Side-chain swaps in a minibinder against a PqqD family protein

The starting design was an 85-residue minibinder that rested its second and third helices against a PqqD family protein from Bdellovibrionota. All structures and outcomes below were predicted, and none was tested in the laboratory.

Target sequence: MLEKHGSQLKSNTQNENIILINPEGHQFQISHTAHMVWNMLDGQTEVKTIANKIGTIAEIDAPKMEGLVLEIISGLKEVDLVG

Starting binder sequence: NNSARGGRPLTSADKRSIRQNSLEFLSLRLGLPESDFRVPSVVQDKKTGEVEVTVRVKSRDRDIVFTIPADYTDEEILRAAARAA

Structure prediction before any mutation:
């Protein structure tokens, strides 16, 4: 089961950019879609479940959304934001 | 009283976030690159606090218009943008 790693950089003002910090202390600006996916990775939620939820809201076919979610997860794994 | 029911006034940072969020979500929904979109307008109704967002899809010469509440969430933006598309 995939689980998010790292933390989000806190701001005193609303920030147009989302910055995540991996366990090594490196900062990454991520998209709002990637941020939604990252927050759903709790070690218990399957990729298909994430894709179904986002796809329903965005009116995107679940199989297509699953491919997009897998691409997002791959990028997050590359920078140690998912384990 | 414009503060009691209309929600909080949006700051410039709020408007920048709404523009980026809307652009990203419509790019996702429509399968078009982000460079194909502009957001010429984000306007808050002073009486209701509701925010009207206009997104131009350059390749289709089309405007997509939707509304969100002042205390919006990313999910609310995604849903509103997707339904308008």
């Amino acid at each position: 089961m995939l689980e998010k790693h790292g933390s989000q950089l806190k701001s005193n003002t609303q920030n147009e950019n989302i910055i995540l910090i991996n366990p090594e202390g490196h900062q990454f600006q991520i998209s709002h879609t990637a941020h939604m996916v990252w927050n759903m990775l709790d070690g218990q939620t399957e990729v298909k479940t994430i894709a179904n939820k986002i796809g329903t809201i965005a009116e995107i076919d679940a199989p297509k959304m699953e491919g997009l979610v897998l691409e997002i997860i791959s990028g997050l794994k590359e920078v140690d934001l998912v384990g | 009283n414009n503060s009691a029911r209309g929600g909080r006034p949006l700051t410039s940072a709020d408007k920048r976030s709404i523009r980026q969020n809307s652009l990203e979500f419509l790019s996702l929904r429509l399968g078009l690159p982000e460079s194909d979109f502009r957001v010429p307008s984000v306007v808050q109704d002073k009486k209701t606090g509701e925010v009207e967002v206009t997104v131009r899809v350059k390749s289709r010469d089309r405007d997509i218009v939707f509304t969100i509440p002042a205390d919006y969430t990313d999910e609310e933006i995604l849903r509103a943008a997707a339904r308008a598309a």

On binder helix 2, R16 formed a salt bridge with target E16, while Q20, N21, E24 and F25 gathered around target H32. Further along, L28 touched target I60 and M65, and R29 reached target A58 and E59. On binder helix 3, E75, L78, R79 and A82 together covered a nonpolar patch made of target M36, I57 and A58. Every swap was made in the binder.

With S17G/Q20S, the binder was predicted to bind better than the starting design. On helix 2, G17 kept little of the serine's contact with target E16, while S20 hydrogen-bonded to target H32, which the longer glutamine had only leaned against. That bond may have helped, although the swaps were not tried separately. This design became the current lead.

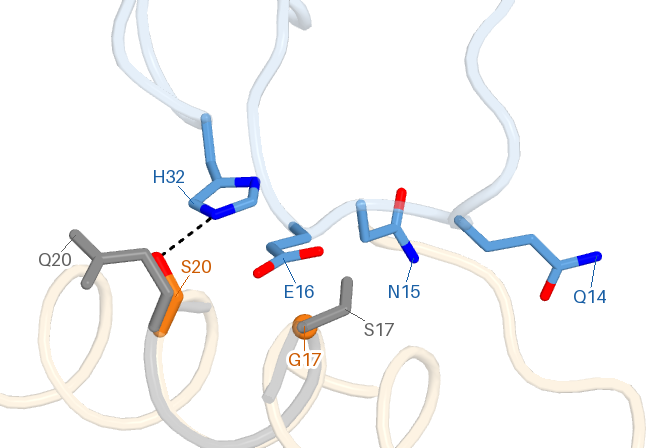
S17G/Q20S near target E16 and H32, with old side chains in gray, new ones in orange and target residues in blue. Here and below, any dashes link polar atoms that lie close in one sampled model; some don't hold up in repeat predictions, and the text doesn't count them.

Given R16N/E75V, the design was expected to fall short of the current lead. Neutral N16 still touched target E16 but lost the salt bridge, and V75 on helix 3 only grazed target M36 and I57, where glutamate had rested on I57. Either loss could have been responsible.

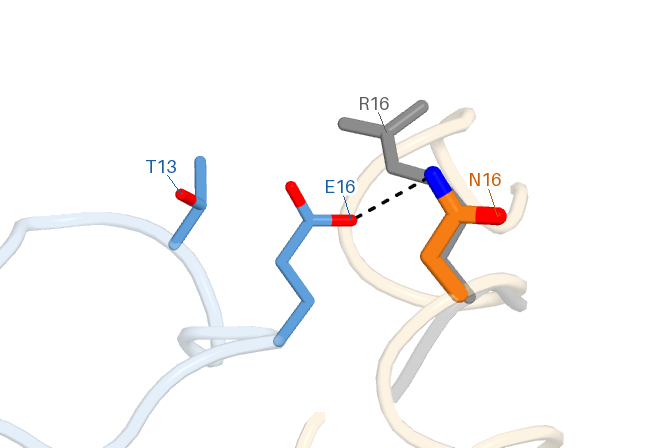
R16N beside target T13 and E16.

The next design, V65S/L78I, left predicted binding about the same and was not kept. Position 65, on binder strand 3, had no lasting target contact with either side chain. I78 met target M36, I57 and A58 as leucine had, suggesting that this patch accepted either branched nonpolar shape.

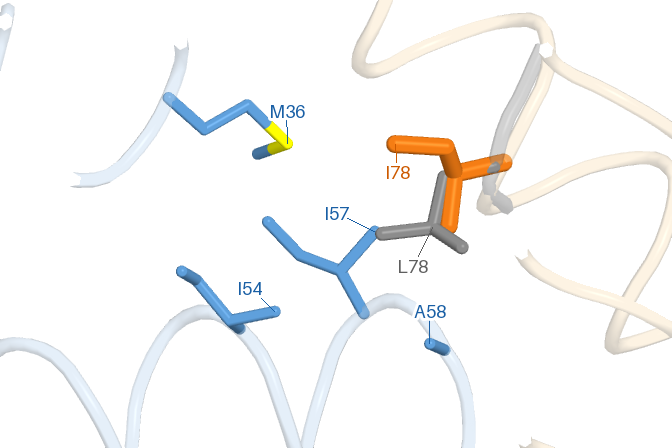
L78I beside target M36, I54, I57 and A58.

With L23R/R38E/E76D/L78M, modelled binding was better, and all four swaps entered the current lead. Binder positions 23, 38 and 76 made no consistent target contact before or after. The longer, flexible M78 kept the leucine's contacts and also reached target I54. Fuller coverage of the nonpolar patch was a plausible cause, but no design isolated it.

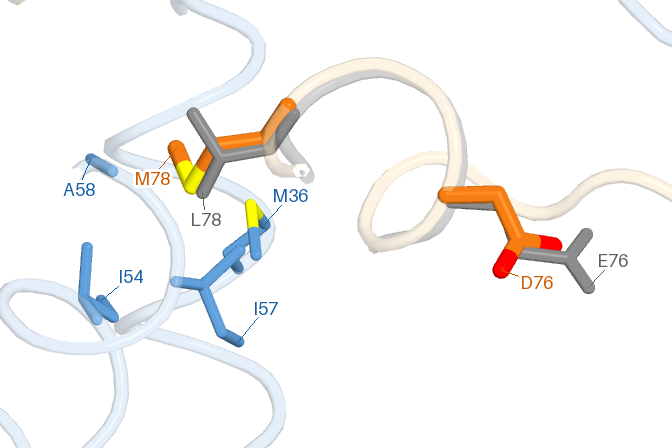
L78M/E76D near target M36, I54, I57 and A58.

If E24Q/R79Y were made, binding would be severely compromised, according to the prediction. Binder E24 had hydrogen-bonded to the backbone of target H32 and T33 and to the T33 side chain, whereas R79 had only skimmed target I57. The variant could not be placed reliably on the target. Losing a carboxylate, a strong hydrogen-bond acceptor, seemed the likelier cause, though the tyrosine could have contributed.

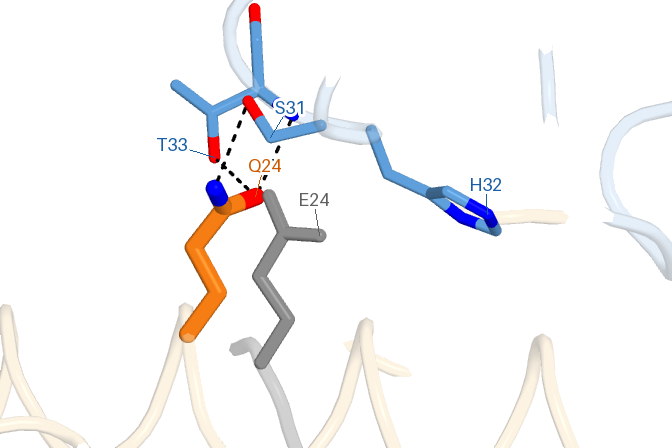
E24Q beside target S31, H32 and T33.

With N21T, the binder was predicted to bind better, and the swap joined the current lead. Like asparagine, threonine touched and hydrogen-bonded to target H32, so its own contacts did not explain the gain. Elsewhere, binder R29 gained a salt bridge with target E59 and binder D74 a hydrogen bond to target H32, perhaps reflecting a small shift in seating.

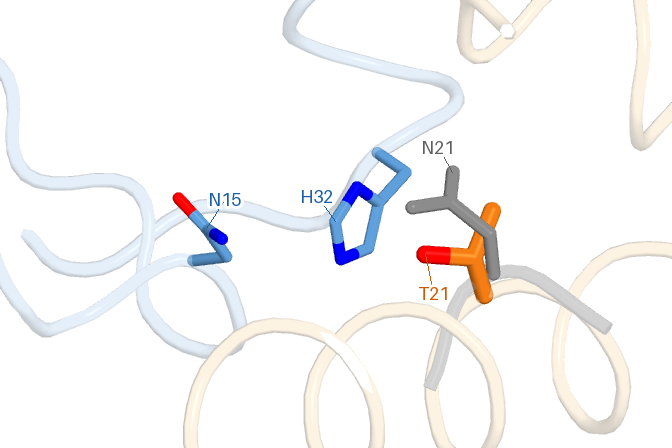
N21T beside target N15 and H32.

Given A82F/R83Y, the design was expected to fall far short of the current lead. On helix 3, A82 had sat against target A58 and E59, while R83 had scarcely reached E59. No dependable bound arrangement emerged for the variant. An aromatic ring may not have fitted where a methyl group had been, although the two swaps could not be separated.

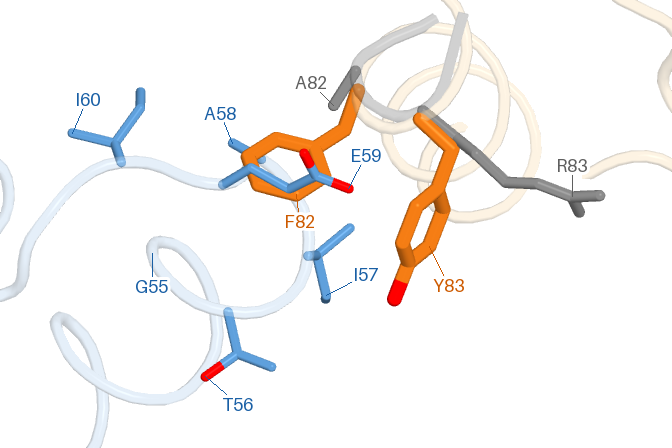
A82F/R83Y laid onto the earlier design's pose, near target I57, A58, E59 and I60.

Next came R29H, which greatly hurt predicted binding. Histidine stayed against target E59 and hydrogen-bonded to the backbone of target A58, but the arginine's salt bridge with E59 disappeared. A shorter, mostly neutral side chain was probably a poor partner for this acidic loop residue.

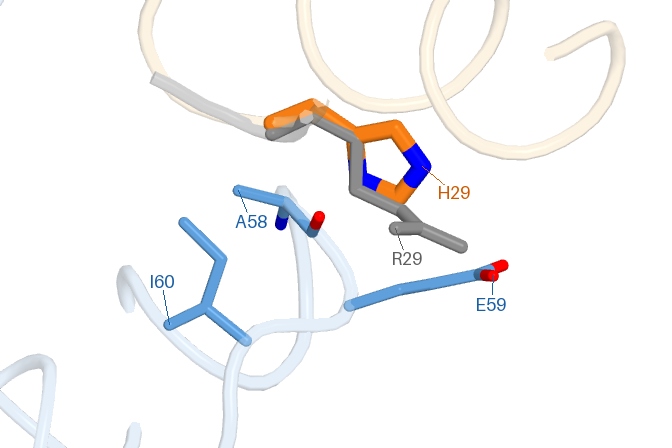
R29H beside target A58, E59 and I60.

With S3A/T21A, binding was computed to be better, and both swaps passed into the current lead. Position 3, on helix 1, had no stable target contact either way. A21 lacked the threonine hydroxyl but still lay against target H32 and hydrogen-bonded to it through the binder backbone. Binder S20 and D74 now also nestled against H32, and binder L28 reached target L68. A small, helix-favoring residue at 21 may have allowed a closer fit, though S3A could have played a part.

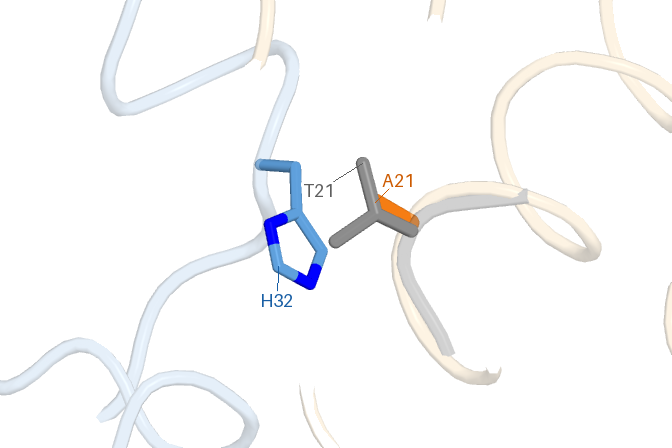
T21A beside target H32.

If R29K were made, predicted binding would be essentially untouched, so arginine stayed. Lysine preserved the salt bridge with target E59 and hydrogen-bonded to its backbone. Taken with R29H, this suggested that positive charge mattered more here than the particular shape of arginine.

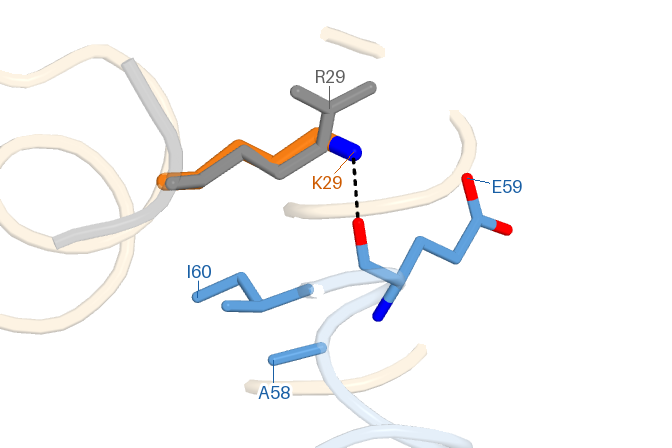
R29K beside target A58, E59 and I60.

With R79S, the binder was predicted to bind about equally well, and the current lead was unchanged. Arginine and serine both merely brushed target I57, consistent with a peripheral position on helix 3.

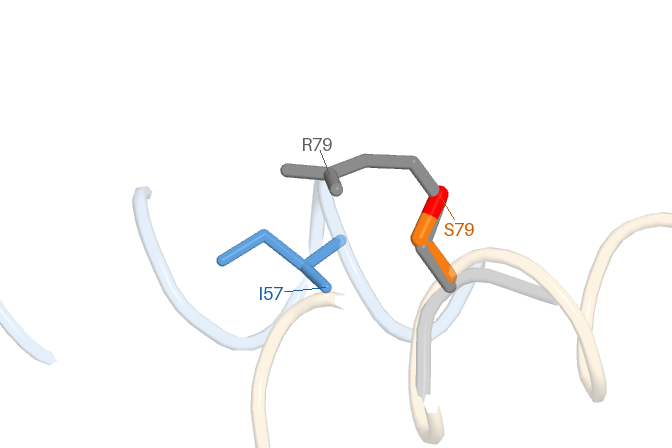
R79S beside target I57.

Given A82R, the design was expected to fall far below the current lead. Arginine kept the alanine's contacts with target A58 and E59, adding a salt bridge with E59 and a hydrogen bond to the backbone of target I57. These gains did not explain the outcome. However, binder R29 no longer lay against target E59, nor binder S20 against target H32. As with A82F/R83Y, bulk at position 82 may have disturbed the wider fit.

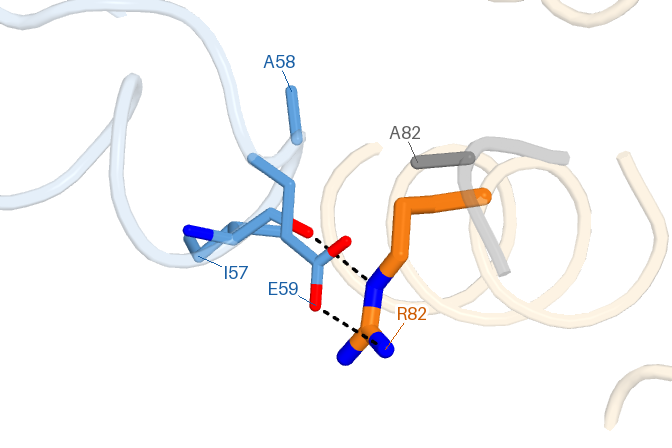
A82R beside target I57, A58 and E59.

The following swap, F25N, sharply weakened modelled binding. The phenylalanine on helix 2 had lain against target H32 and M36, whereas asparagine made only glancing contact with target T33. Binder D74 also lost its hold on target H32. A small polar amide apparently could not replace the broad nonpolar face of the ring.

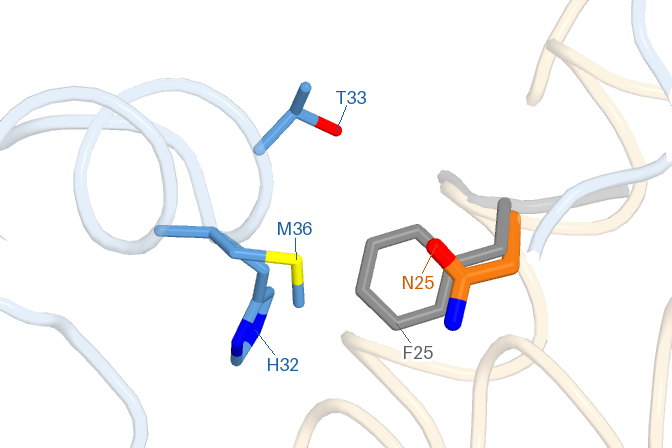
F25N beside target H32, T33 and M36.

With D74E, binding was expected to be comparable, and aspartate was retained. D74, on helix 3, had touched and hydrogen-bonded to target H32. The longer glutamate instead bonded to target H35 and rested on H35 and M36, seemingly an even trade between histidine partners.

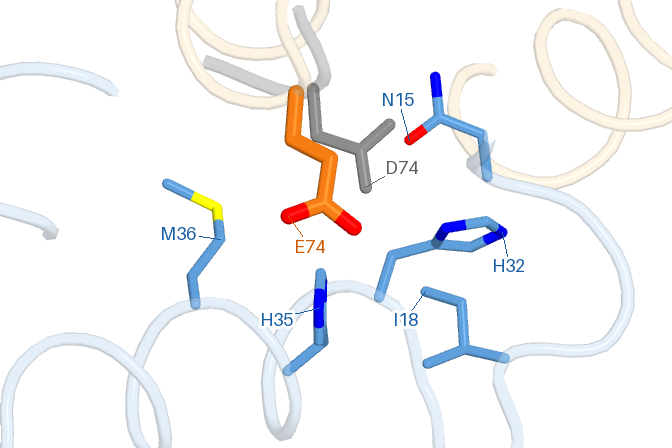
D74E near target H32, H35 and M36.

If A13L/E24I/F25Y/R79K were made, predicted binding would be badly compromised. The variant's position on the target was too uncertain to assign contacts. Binder A13 and R79 had been marginal, but E24 had hydrogen-bonded to target S31, H32 and T33, which an isoleucine side chain cannot do. Y25 also added a hydroxyl to the ring that had met target H32 and M36. The parallel with E24Q/R79Y pointed to E24 without proving its role.

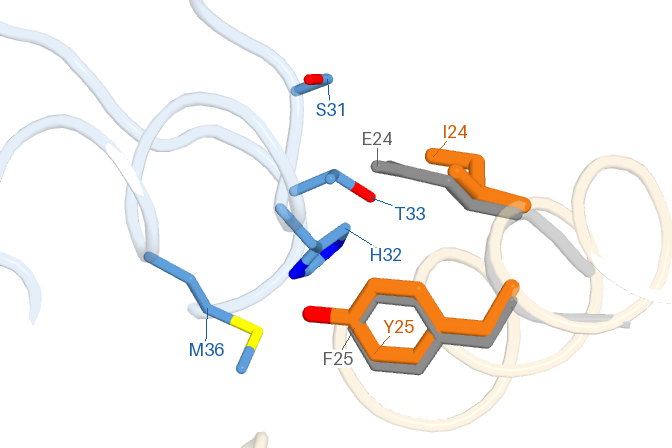
E24I/F25Y laid onto the earlier design's pose, near target S31, H32, T33 and M36.

With A21H/E75L, the binder was predicted to bind far worse. Binder H21 touched target H32 without the alanine's backbone hydrogen bond, and L75 added target M36 to the glutamate's contact with I57. Meanwhile, binder F25 left target H32 and M36 for A58, and binder R16 lost contact with target E16. Either new side chain might have displaced the phenylalanine.

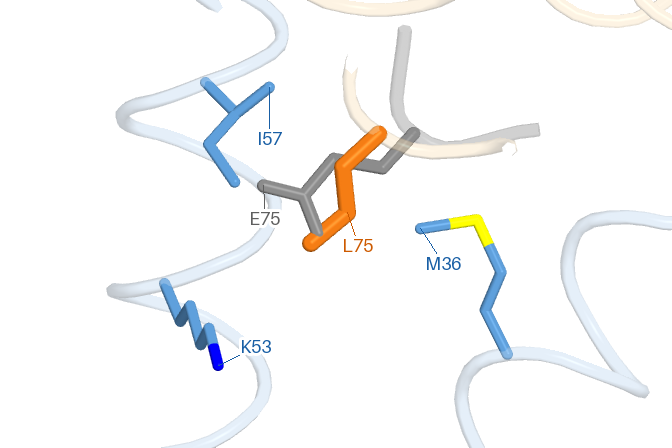
E75L beside target M36, K53 and I57.

The best design overall carried S3A/S17G/Q20S/N21A/L23R/R38E/E76D/L78M. It had a confidently modelled interface and was predicted to bind far better than the starting design.

Final binder sequence: NNAARGGRPLTSADKRGIRSASREFLSLRLGLPESDFEVPSVVQDKKTGEVEVTVRVKSRDRDIVFTIPADYTDEDIMRAAARAA

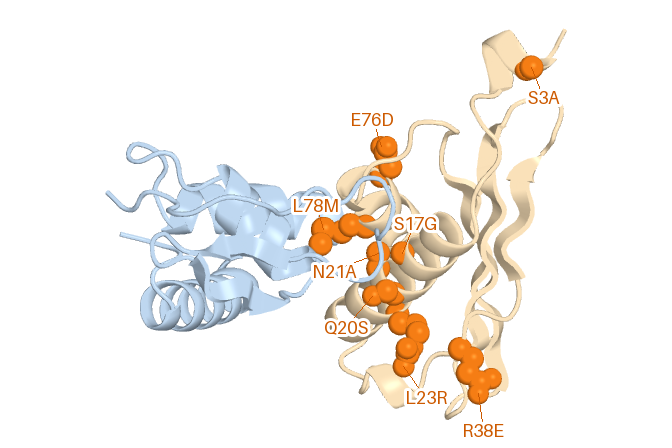
The final complex, with the target in pale blue, the binder in pale orange and side chains that differ from the start as orange spheres.

The predictions favored a binder that closely surrounded target H32 and covered the adjoining nonpolar patch. On helix 2, this meant small residues at 20 and 21, glutamate at 24 to hydrogen-bond with target S31 to T33, phenylalanine at 25 against target H32 and M36, and arginine or lysine at 29 facing target E59. Binder R16 lay against target E16, and L28, which was never varied, against target I60, M65 and L68.

On helix 3, the predictions favored either acidic residue at 74, a nonpolar residue at 78, where methionine reached target I54, and alanine at 82, while position 79 tolerated serine. They argued against removing the charge at 29, replacing the ring at 25 with a small polar group, or adding bulk at 82, even when it brought new bonds. Replacing R16, E24 or E75, or putting histidine at 21, also appeared unfavorable, although that evidence came only from combined swaps.